# Design review: a minibinder against an iron-molybdenum cofactor biosynthesis domain

The target was a dinitrogenase iron-molybdenum cofactor biosynthesis domain-containing protein from the Bacteroidota/Chlorobiota group.

Target sequence, possibly a single domain of that protein: MKIFIPSSGDSIESPIDSRFGRCRYYIIYDIILDNYEIYRNPFAGMENAAGSSLALTIINKKIESVILTNIGRKTFDILTEKNVKIYKAVPGSSVKDAITNCLMGNLIQVSQYAQSDTVFQPHNLN

The site combined a target helix (Lys96, Asp97, Ile99, Thr100, Leu103, Met104) with neighbouring strands (Tyr29, Asp34, Asn35, Tyr36) and loops (Ile12, Glu13, Ile31, Asn106). The binder, a helical protein of 85 residues, met this surface with its first two helices.

Starting binder sequence: MSKEEMKSILFRGQVKIAKDESVSQEKKKKAVAKLDELIESIRNLDKKEYKKIEEKLKKLKKQYPEAKEIIREVIREIGEVIKSQ

Folding the sequences together gives this model.
Amino acid sequence: MKIFIPSSGDSIESPIDSRFGRCRYYIIYDIILDNYEIYRNPFAGMENAAGSSLALTIINKKIESVILTNIGRKTFDILTEKNVKIYKAVPGSSVKDAITNCLMGNLIQVSQYAQSDTVFQPHNLN
Amino acid sequence: MSKEEMKSILFRGQVKIAKDESVSQEKKKKAVAKLDELIESIRNLDKKEYKKIEEKLKKLKKQYPEAKEIIREVIREIGEVIKSQ
């Protein structure tokens, strides 16, 4: 199981980058192997389609979850159509803290797109 | 280098505790927070102070017996990094 996190720097102590498709780096954490890798985002400088290109990379790498603070509508739709789970982190969180909070169940899973705002979908008693 | 290795070991310990089903959510949050304090403290330690990390981890192991096995392994890995200095 792998988690993708956009990062403003090249360390797990870096803040999450609020720009999903134009993040400077991204981190892939492997929860089974308990290790991670840091990548420079090759799409950060693209004129168009940076977010969708990064979303396709996530899908092709078989990544199951993303932690982020902001996301665009097209990118949200691409990820959710392929059943990638999206978790919203507290703005300003480090990548490290976002990972541990996600694994403890402390992050809200985003189930509906809301520009600037997250629609809460807490535990459904269904 | 040794600081980065120790921080990585402590972070992996946080992840293992966070996903451990036998540890209550309250104790997960507290133990992860204590490991954060250790990670932050590493920035300002001299090499001669690295043993303080092991001492604090041993106290943490006593305080959180539910995570005892995870913390024991963290202590072992930290000790190896200190010895390699």
């Amino acid at each position: 199981m792998k988690i993708f996190i956009p990062s403003s720097g090249d360390s797990i102590e870096s803040p999450i980058d609020s720009r999903f498709g134009r993040c400077r780096y991204y981190i892939i954490y492997d929860i089974i192997l308990d290790n991670y890798e840091i990548y420079r985002n090759p799409f950060a400088g693209m004129e168009n389609a940076a977010g969708s290109s990064l979303a396709l990379t996530i899908i092709n790498k078989k990544i199951e979850s993303v932690i982020l603070t902001n996301i665009g509508r097209k990118t949200f739709d691409i990820l959710t159509e392929k059943n990638v789970k999206i978790y919203k982190a507290v703005p300003g969180s480090s990548v490290k803290d976002a990972i541990t909070n996600c694994l403890m169940g402390n992050l809200i899973q985003v189930s509906q797109y809301a520009q600037s705002d997250t629609v809460f979908q807490p535990h459904n008693l269904n | 280098m040794s600081k980065e290795e120790m921080k990585s070991i402590l972070f992996r310990g946080q992840v293992k505790i966070a996903k451990d089903e036998s540890v209550s959510q309250e104790k997960k949050k507290k133990a992860v927070a204590k490991l954060d304090e250790l990670i932050e403290s590493i920035r300002n330690l001299d090499k001669k102070e690295y043993k303080k990390i092991e001492e604090k981890l041993k106290k943490l192991k006593k305080q959180y017996p539910e995570a005892k096995e995870i913390i024991r392994e963290v202590i072992r890995e930290i000790g190896e990094v200190i010895k390699s200095q």

All structures and changes in binding came from computation, not measurement. Each mutant was compared with the parent, the best design up to that point, and its mutations were carried forward only if it became the new parent.

## Helix 1 and the acidic residues

The mutations Lys7Arg/Lys16Glu were predicted to hurt binding. In the parent, binder Lys7 formed a salt bridge with target Glu13, and Lys16 lay against target Asp34. The mutant could not be placed reliably. Arginine preserved the charge at position 7, whereas glutamate put an acid beside Asp34, so repulsion was a plausible cause, though neither mutation was tested alone.

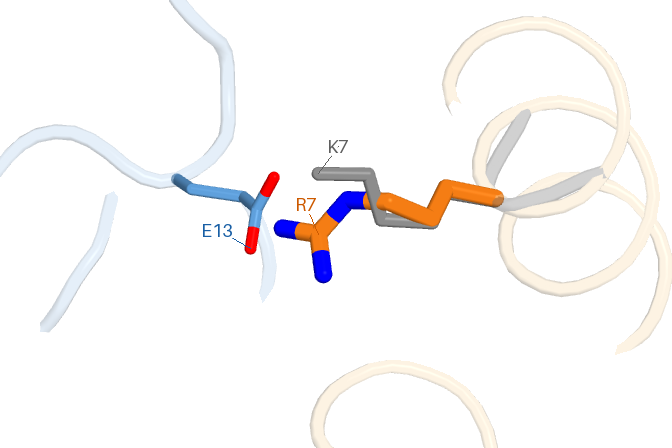
Lys7Arg near target Glu13, overlaid on the parent's pose, with the old side chain gray, the new one orange and target residues blue. Each close-up shows one of several predicted models, with close polar atoms joined by dashes; the text goes by what most predictions agree on, which may be fewer bonds.

Under Arg12Gly/Lys16Arg, predicted binding was far worse. Both original side chains rested on target Asp34, and the mutant had no dependable pose. Glycine removed a positive side chain and tends to destabilize helices, either of which may have outweighed the conservative change at position 16.

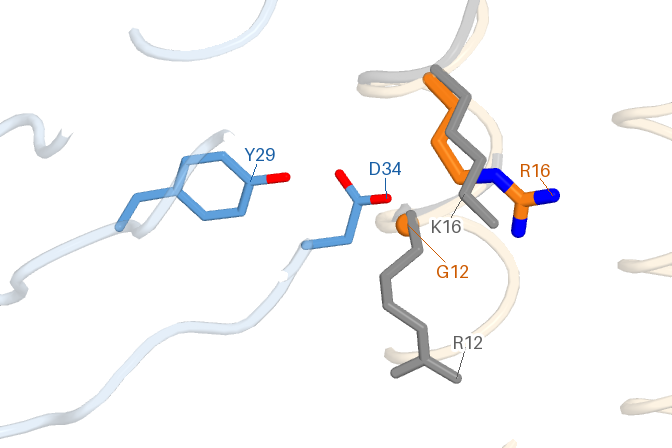
Arg12Gly/Lys16Arg with target Tyr29 and Asp34.

## Facing the target helix

What Val32Ile/Asp36Asn did was improve predicted binding, and this mutant became the parent. On binder helix 2, Ile32 touched target Met104 as valine had. Binder Asp36 had formed a salt bridge with target Lys96 but sat near the like-charged Asp97; neutral Asn36 hydrogen-bonded to both. Relief of that repulsion may have helped, although the mutations were not separated. Target Thr100 also exchanged its contact with binder Phe11 for one with Ala18.

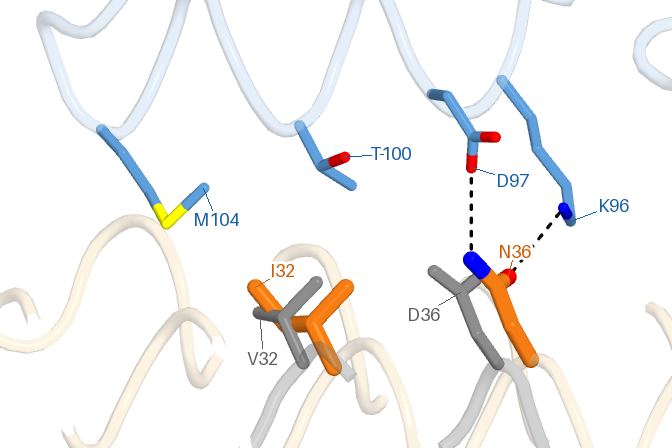
Val32Ile/Asp36Asn with target Lys96, Asp97, Thr100 and Met104.

With Gln14Tyr made, the binder was expected to bind far worse. This helix 1 glutamine had only grazed target Lys96 and Thr100, and no convincing complex emerged with tyrosine. A bulky, rigid ring may not have fitted so near the target helix.

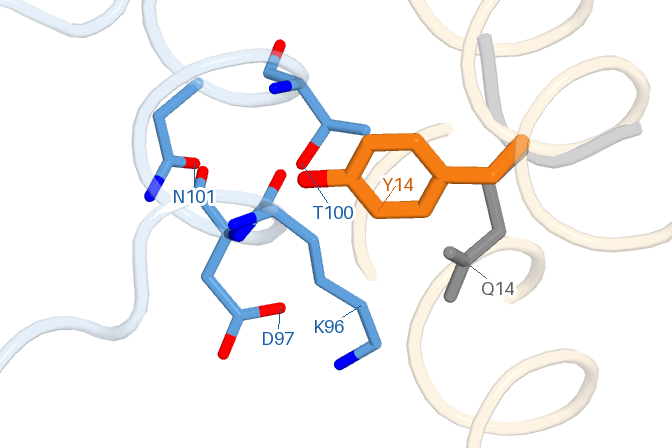
Gln14Tyr on the parent's pose, with target Lys96, Asp97, Thr100 and Asn101.

## The end of helix 1

The mutation Asp20Ala helped predicted binding and was carried forward. Neither residue at this binder loop position made a lasting contact with the target, so the contacts did not explain the gain. Removing a negative charge may have suited a site bearing several acids.

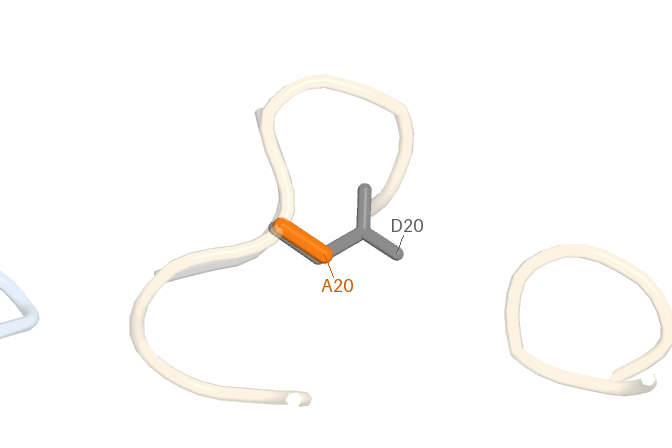
Asp20Ala, with no target residue close enough to draw.

Under Lys19Arg/Glu77Lys, computed binding was better, and both mutations entered the parent. Binder Lys19 had hydrogen-bonded to the target's Ile31 backbone, paired with Asp34 and touched Leu103. Arg19 gave up the polar contacts and lay against Ile31 and Leu103. On helix 4, Glu77 had no stable partner, while Lys77 just reached target Asp34.

Elsewhere, binder Ser8 gained packing and a hydrogen bond with target Tyr36, binder Arg12 reached target Tyr29, and binder Ile32 left target Met104. Better seating of helix 1 or more positive charge near Asp34 could have accounted for the gain.

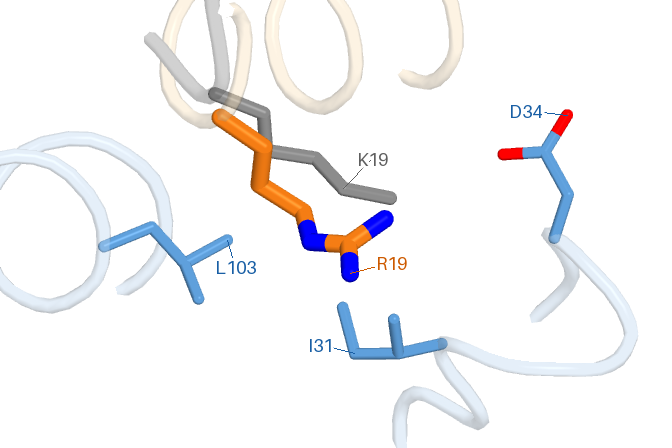
Lys19Arg with target Ile31, Asp34 and Leu103.

## The face of helix 1 and the supporting helices

What Ser8Trp/Lys77Arg did was sharply reduce predicted binding. Binder Ser8 had hydrogen-bonded to target Tyr36, and Lys77 had brushed target Asp34. The mutant's placement was uncertain. Tryptophan may have been too large for the serine's place, while the arginine at least conserved charge.

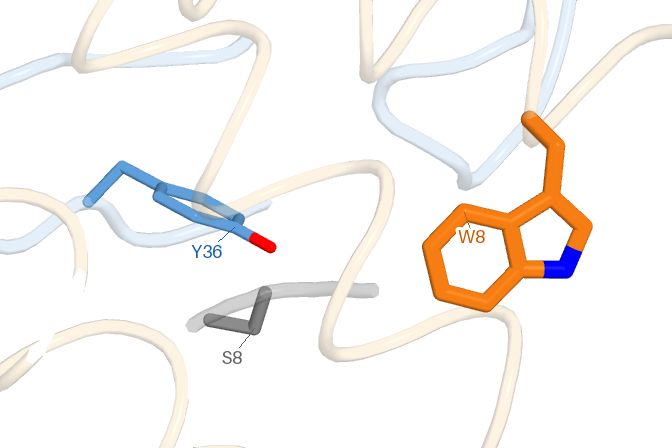
Ser8Trp on the parent's pose, beside target Tyr36.

Once Lys7Glu/Val15Ile was introduced, the binder was predicted to bind far worse. The parent's Lys7 paired with target Glu13, and its Val15 nestled against target Tyr29 and Leu103. No trustworthy pose was found for the mutant. Charge repulsion at Glu13, crowding by isoleucine's extra carbon, or both could have been responsible.

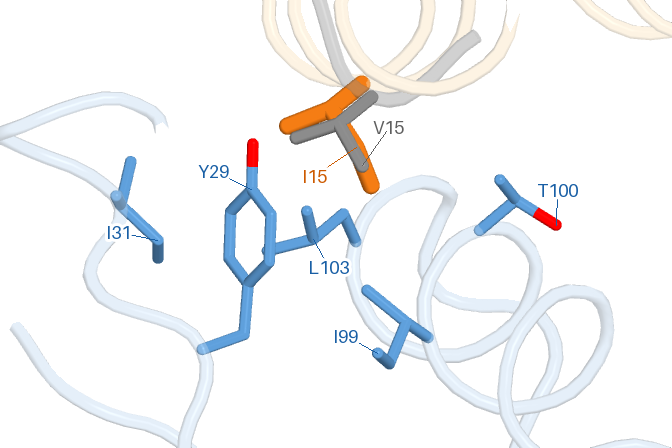
Val15Ile among target Tyr29, Ile31, Ile99, Thr100 and Leu103.

The mutation Lys83Ala hurt modelled binding. This helix 4 position had no persistent target contact before or after. Nevertheless, binder Ser8 lost its hydrogen bond to target Tyr36, and binder Arg12 came away from target Tyr29. The effect appeared indirect, perhaps arising from the loss of positive charge.

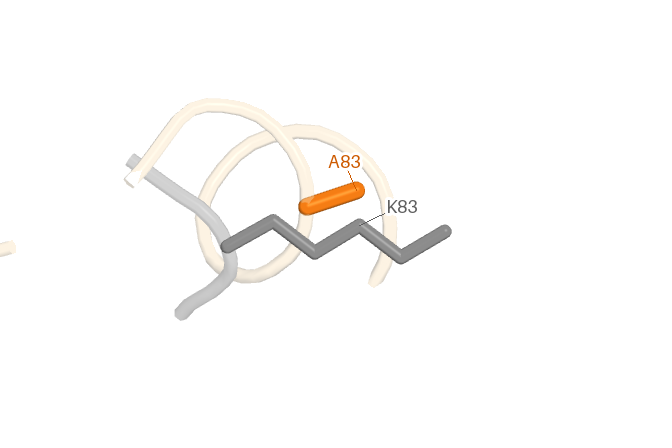
Lys83Ala, with no target residue within drawing distance.

Under Arg12Met/Ala18Arg, predicted binding was much weaker. Binder Arg12 had lain along target Tyr29 and Asp34 and hydrogen-bonded to the Asp34 backbone, while Ala18 sat against target Thr100. The mutant did not dock convincingly. Methionine's side chain could not supply that hydrogen bond, and arginine may have overfilled the alanine's space.

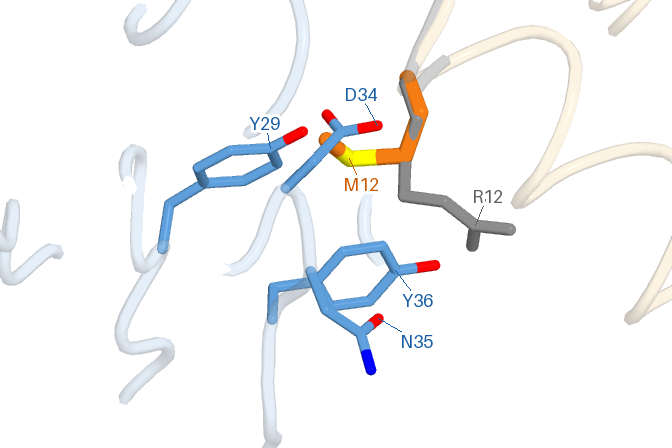
Arg12Met on the parent's pose, with target Tyr29, Asp34, Asn35 and Tyr36.

The effect of Ser8Met/Gln14Ala was a large drop in computed binding. Met8 still touched target Tyr36 but lacked serine's hydrogen bond, and Ala14 grazed target Thr100 without reaching Lys96 as glutamine had. Binder Arg12 left target Tyr29 and hydrogen-bonded to target Asn35, while binder Glu40 gained a salt bridge with target Lys96. The new polar contacts apparently did not compensate for the losses at the tyrosines.

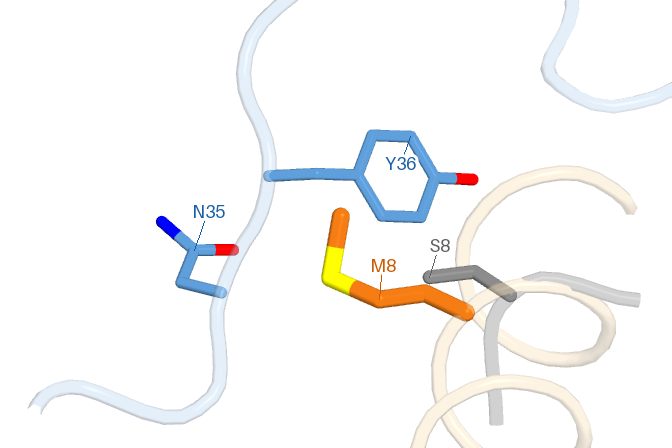
Ser8Met with target Asn35 and Tyr36.

With Lys7Tyr/Lys77His, the binder was expected to bind much less well. Its lysines had formed the salt bridge to target Glu13 and a glancing contact with target Asp34, respectively. The mutant gave no reliable complex, possibly because both replacements withdrew positive charge from beside these acids.

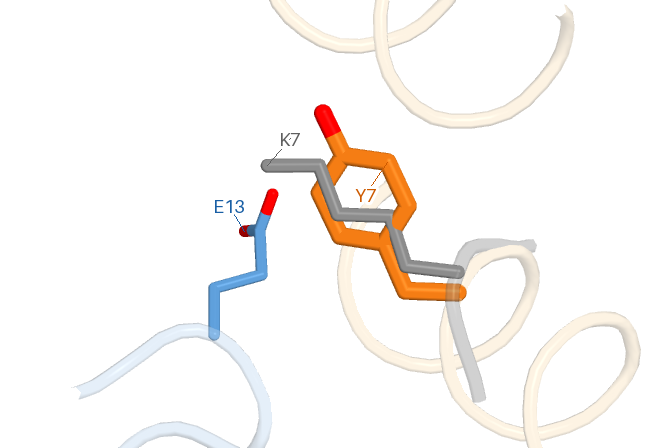
Lys7Tyr on the parent's pose, near target Glu13.

The mutation Ile53Val badly hurt predicted binding. Neither side chain at this helix 3 position engaged the target consistently, and the contacts offered no explanation. The smaller valine might have loosened the binder's own packing.

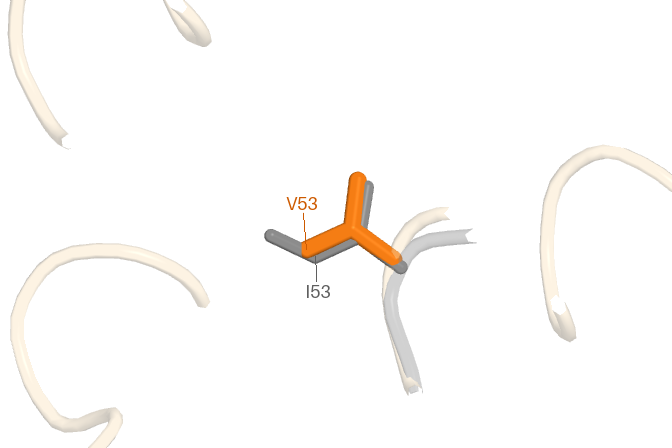
Ile53Val, with the parent laid onto the mutant's pose and no target residue near enough to draw.

## The hydrophobic centre and its polar rim

Under Phe11Ile/Lys28His, modelled binding was far worse. Binder Phe11 had been surrounded by target Ile12, Tyr29, Tyr36, Lys96 and Ile99, while Lys28 on helix 2 leaned on target Met104. No credible pose remained. Isoleucine probably could not fill the ring's place, though the histidine may also have contributed.

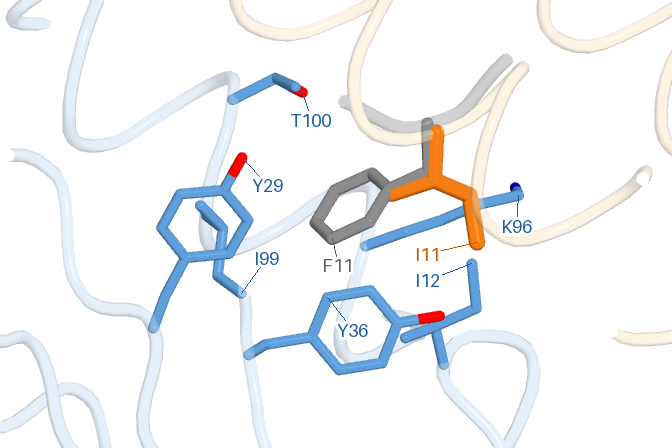
Phe11Ile on the parent's pose, among target Ile12, Tyr29, Tyr36, Lys96, Ile99 and Thr100.

What Arg12Asn did was greatly reduce predicted binding. Arginine had spanned target Tyr29 and Asp34 and bonded to the latter's backbone; with asparagine, the binder could not be positioned confidently. This single mutation isolated position 12 and suggested that it needed length together with positive charge, consistent with the glycine and methionine mutants.

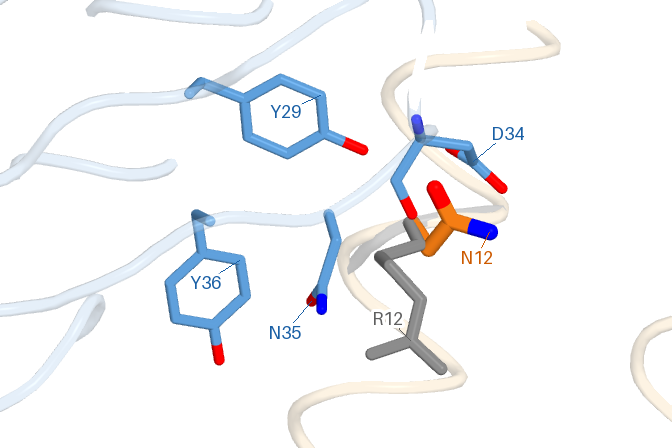
Arg12Asn on the parent's pose, with target Tyr29, Asp34, Asn35 and Tyr36.

When Lys16Leu/Arg19Leu was made, the binder was predicted to bind far worse. Its Lys16 had formed a salt bridge with target Asp34, and Arg19 had covered target Ile31 and Leu103. The mutant's pose was unresolved. Leucine might have seemed suited to those hydrophobic neighbours, but the pair sacrificed both reach and positive charge, which likely mattered more.

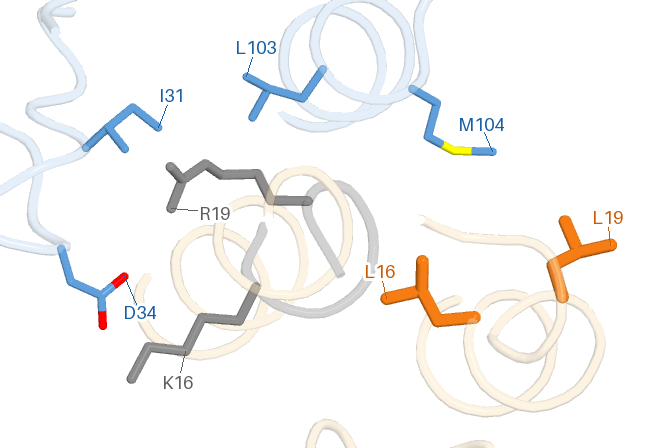
Lys16Leu/Arg19Leu on the parent's pose, with target Ile31, Asp34, Leu103 and Met104.

The mutation Gln14Glu left predicted binding about the same and was not kept. Like glutamine, glutamate only skimmed target Lys96 and Thr100. Binder Lys77 gained a salt bridge with target Asp34, without evident benefit. Taken with the tyrosine mutant, this suggested that position 14 tolerated a negative charge better than added bulk.

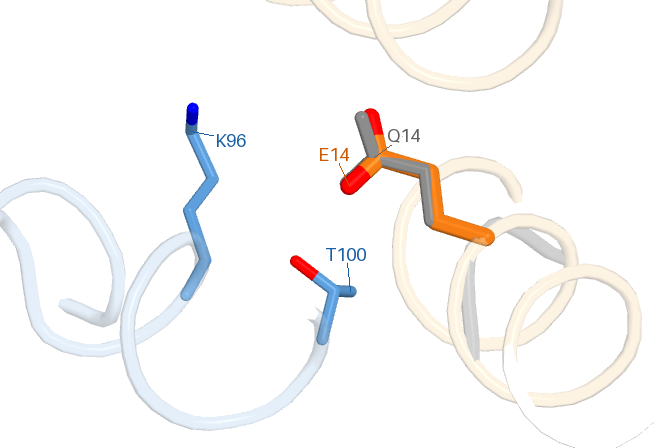
Gln14Glu with target Lys96 and Thr100.

Under Phe11Glu/Arg12Gln, computed binding was far poorer. The parent's Phe11 occupied the hydrophobic centre, with Arg12 alongside on target Tyr29 and Asp34, and the mutant found no well-defined pose. Burying an acid in place of the ring would probably have been costly, and glutamine lacked arginine's charge and reach.

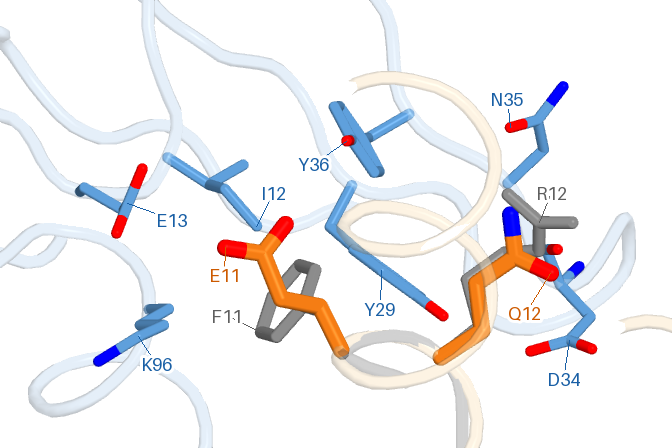
Phe11Glu/Arg12Gln on the parent's pose, with target residues including Ile12, Tyr29, Asp34 and Tyr36.

What Asn36Arg did was weaken predicted binding severely. Binder Asn36 had hydrogen-bonded to target Lys96 and Asp97, and the arginine mutant could not be docked with confidence. Its long, positive side chain may have crowded the site or repelled Lys96, much as the original aspartate may have repelled Asp97.

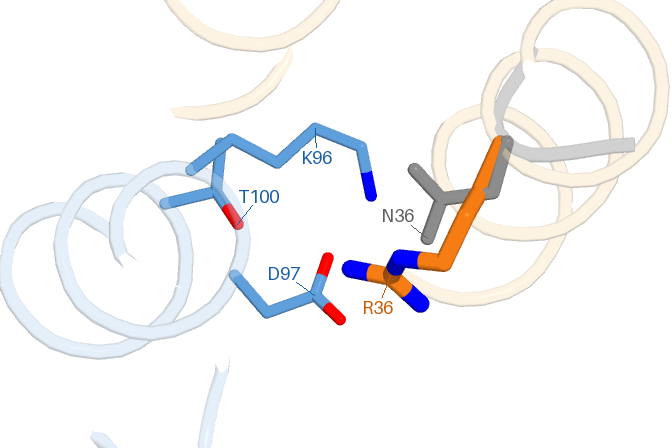
Asn36Arg on the parent's pose, with target Lys96, Asp97 and Thr100.

## The whole interface

The best design carried Lys19Arg/Asp20Ala/Val32Ile/Asp36Asn/Glu77Lys. It was predicted to bind far better than the starting design, and its interface was modelled with confidence.

Final binder sequence: MSKEEMKSILFRGQVKIARAESVSQEKKKKAIAKLNELIESIRNLDKKEYKKIEEKLKKLKKQYPEAKEIIREVIRKIGEVIKSQ

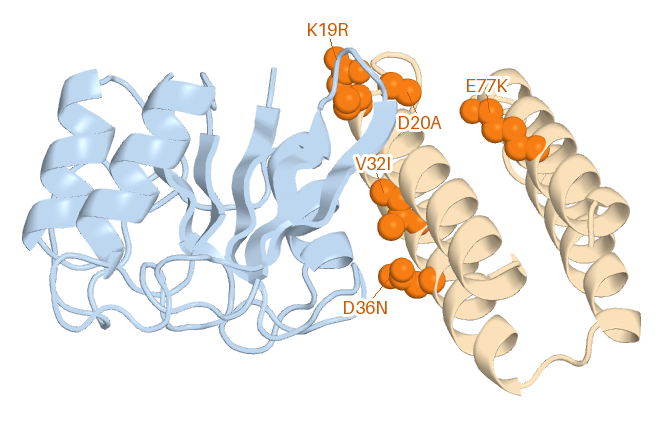
The final complex, with the target pale blue, the binder pale orange and side chains that differ from the start as orange spheres.

The predictions favored an interface carried by binder helix 1, with aromatic Phe11 in the hydrophobic centre and compact residues around it: Ser8 bonding to target Tyr36, Val15 against target Tyr29 and Leu103, and Ala18 against target Thr100. Long, positive side chains lined the rim, with Lys7 at target Glu13, Arg12 and Lys16 at target Asp34, and Arg19 over target Ile31 and Leu103. On helix 2, the preference was for neutral, polar Asn36 beside target Lys96 and Asp97, while binder Gln25 and Lys28 held target Met104 and binder Ile39 met target Glu13 and Lys96.

Among these binder residues, single mutations supported only Arg12 and Asn36; the other preferences rested on paired mutations or, for Gln25 and Ile39, on contacts alone. The predictions argued against removing positive charge near target Glu13 and Asp34, replacing the binder's Phe11 ring, or adding bulk at binder positions 8, 14, 15, 18 and 36. They also favored keeping binder Ile53 and Lys83 and choosing alanine over aspartate at position 20, even though none of these held a steady contact with the target.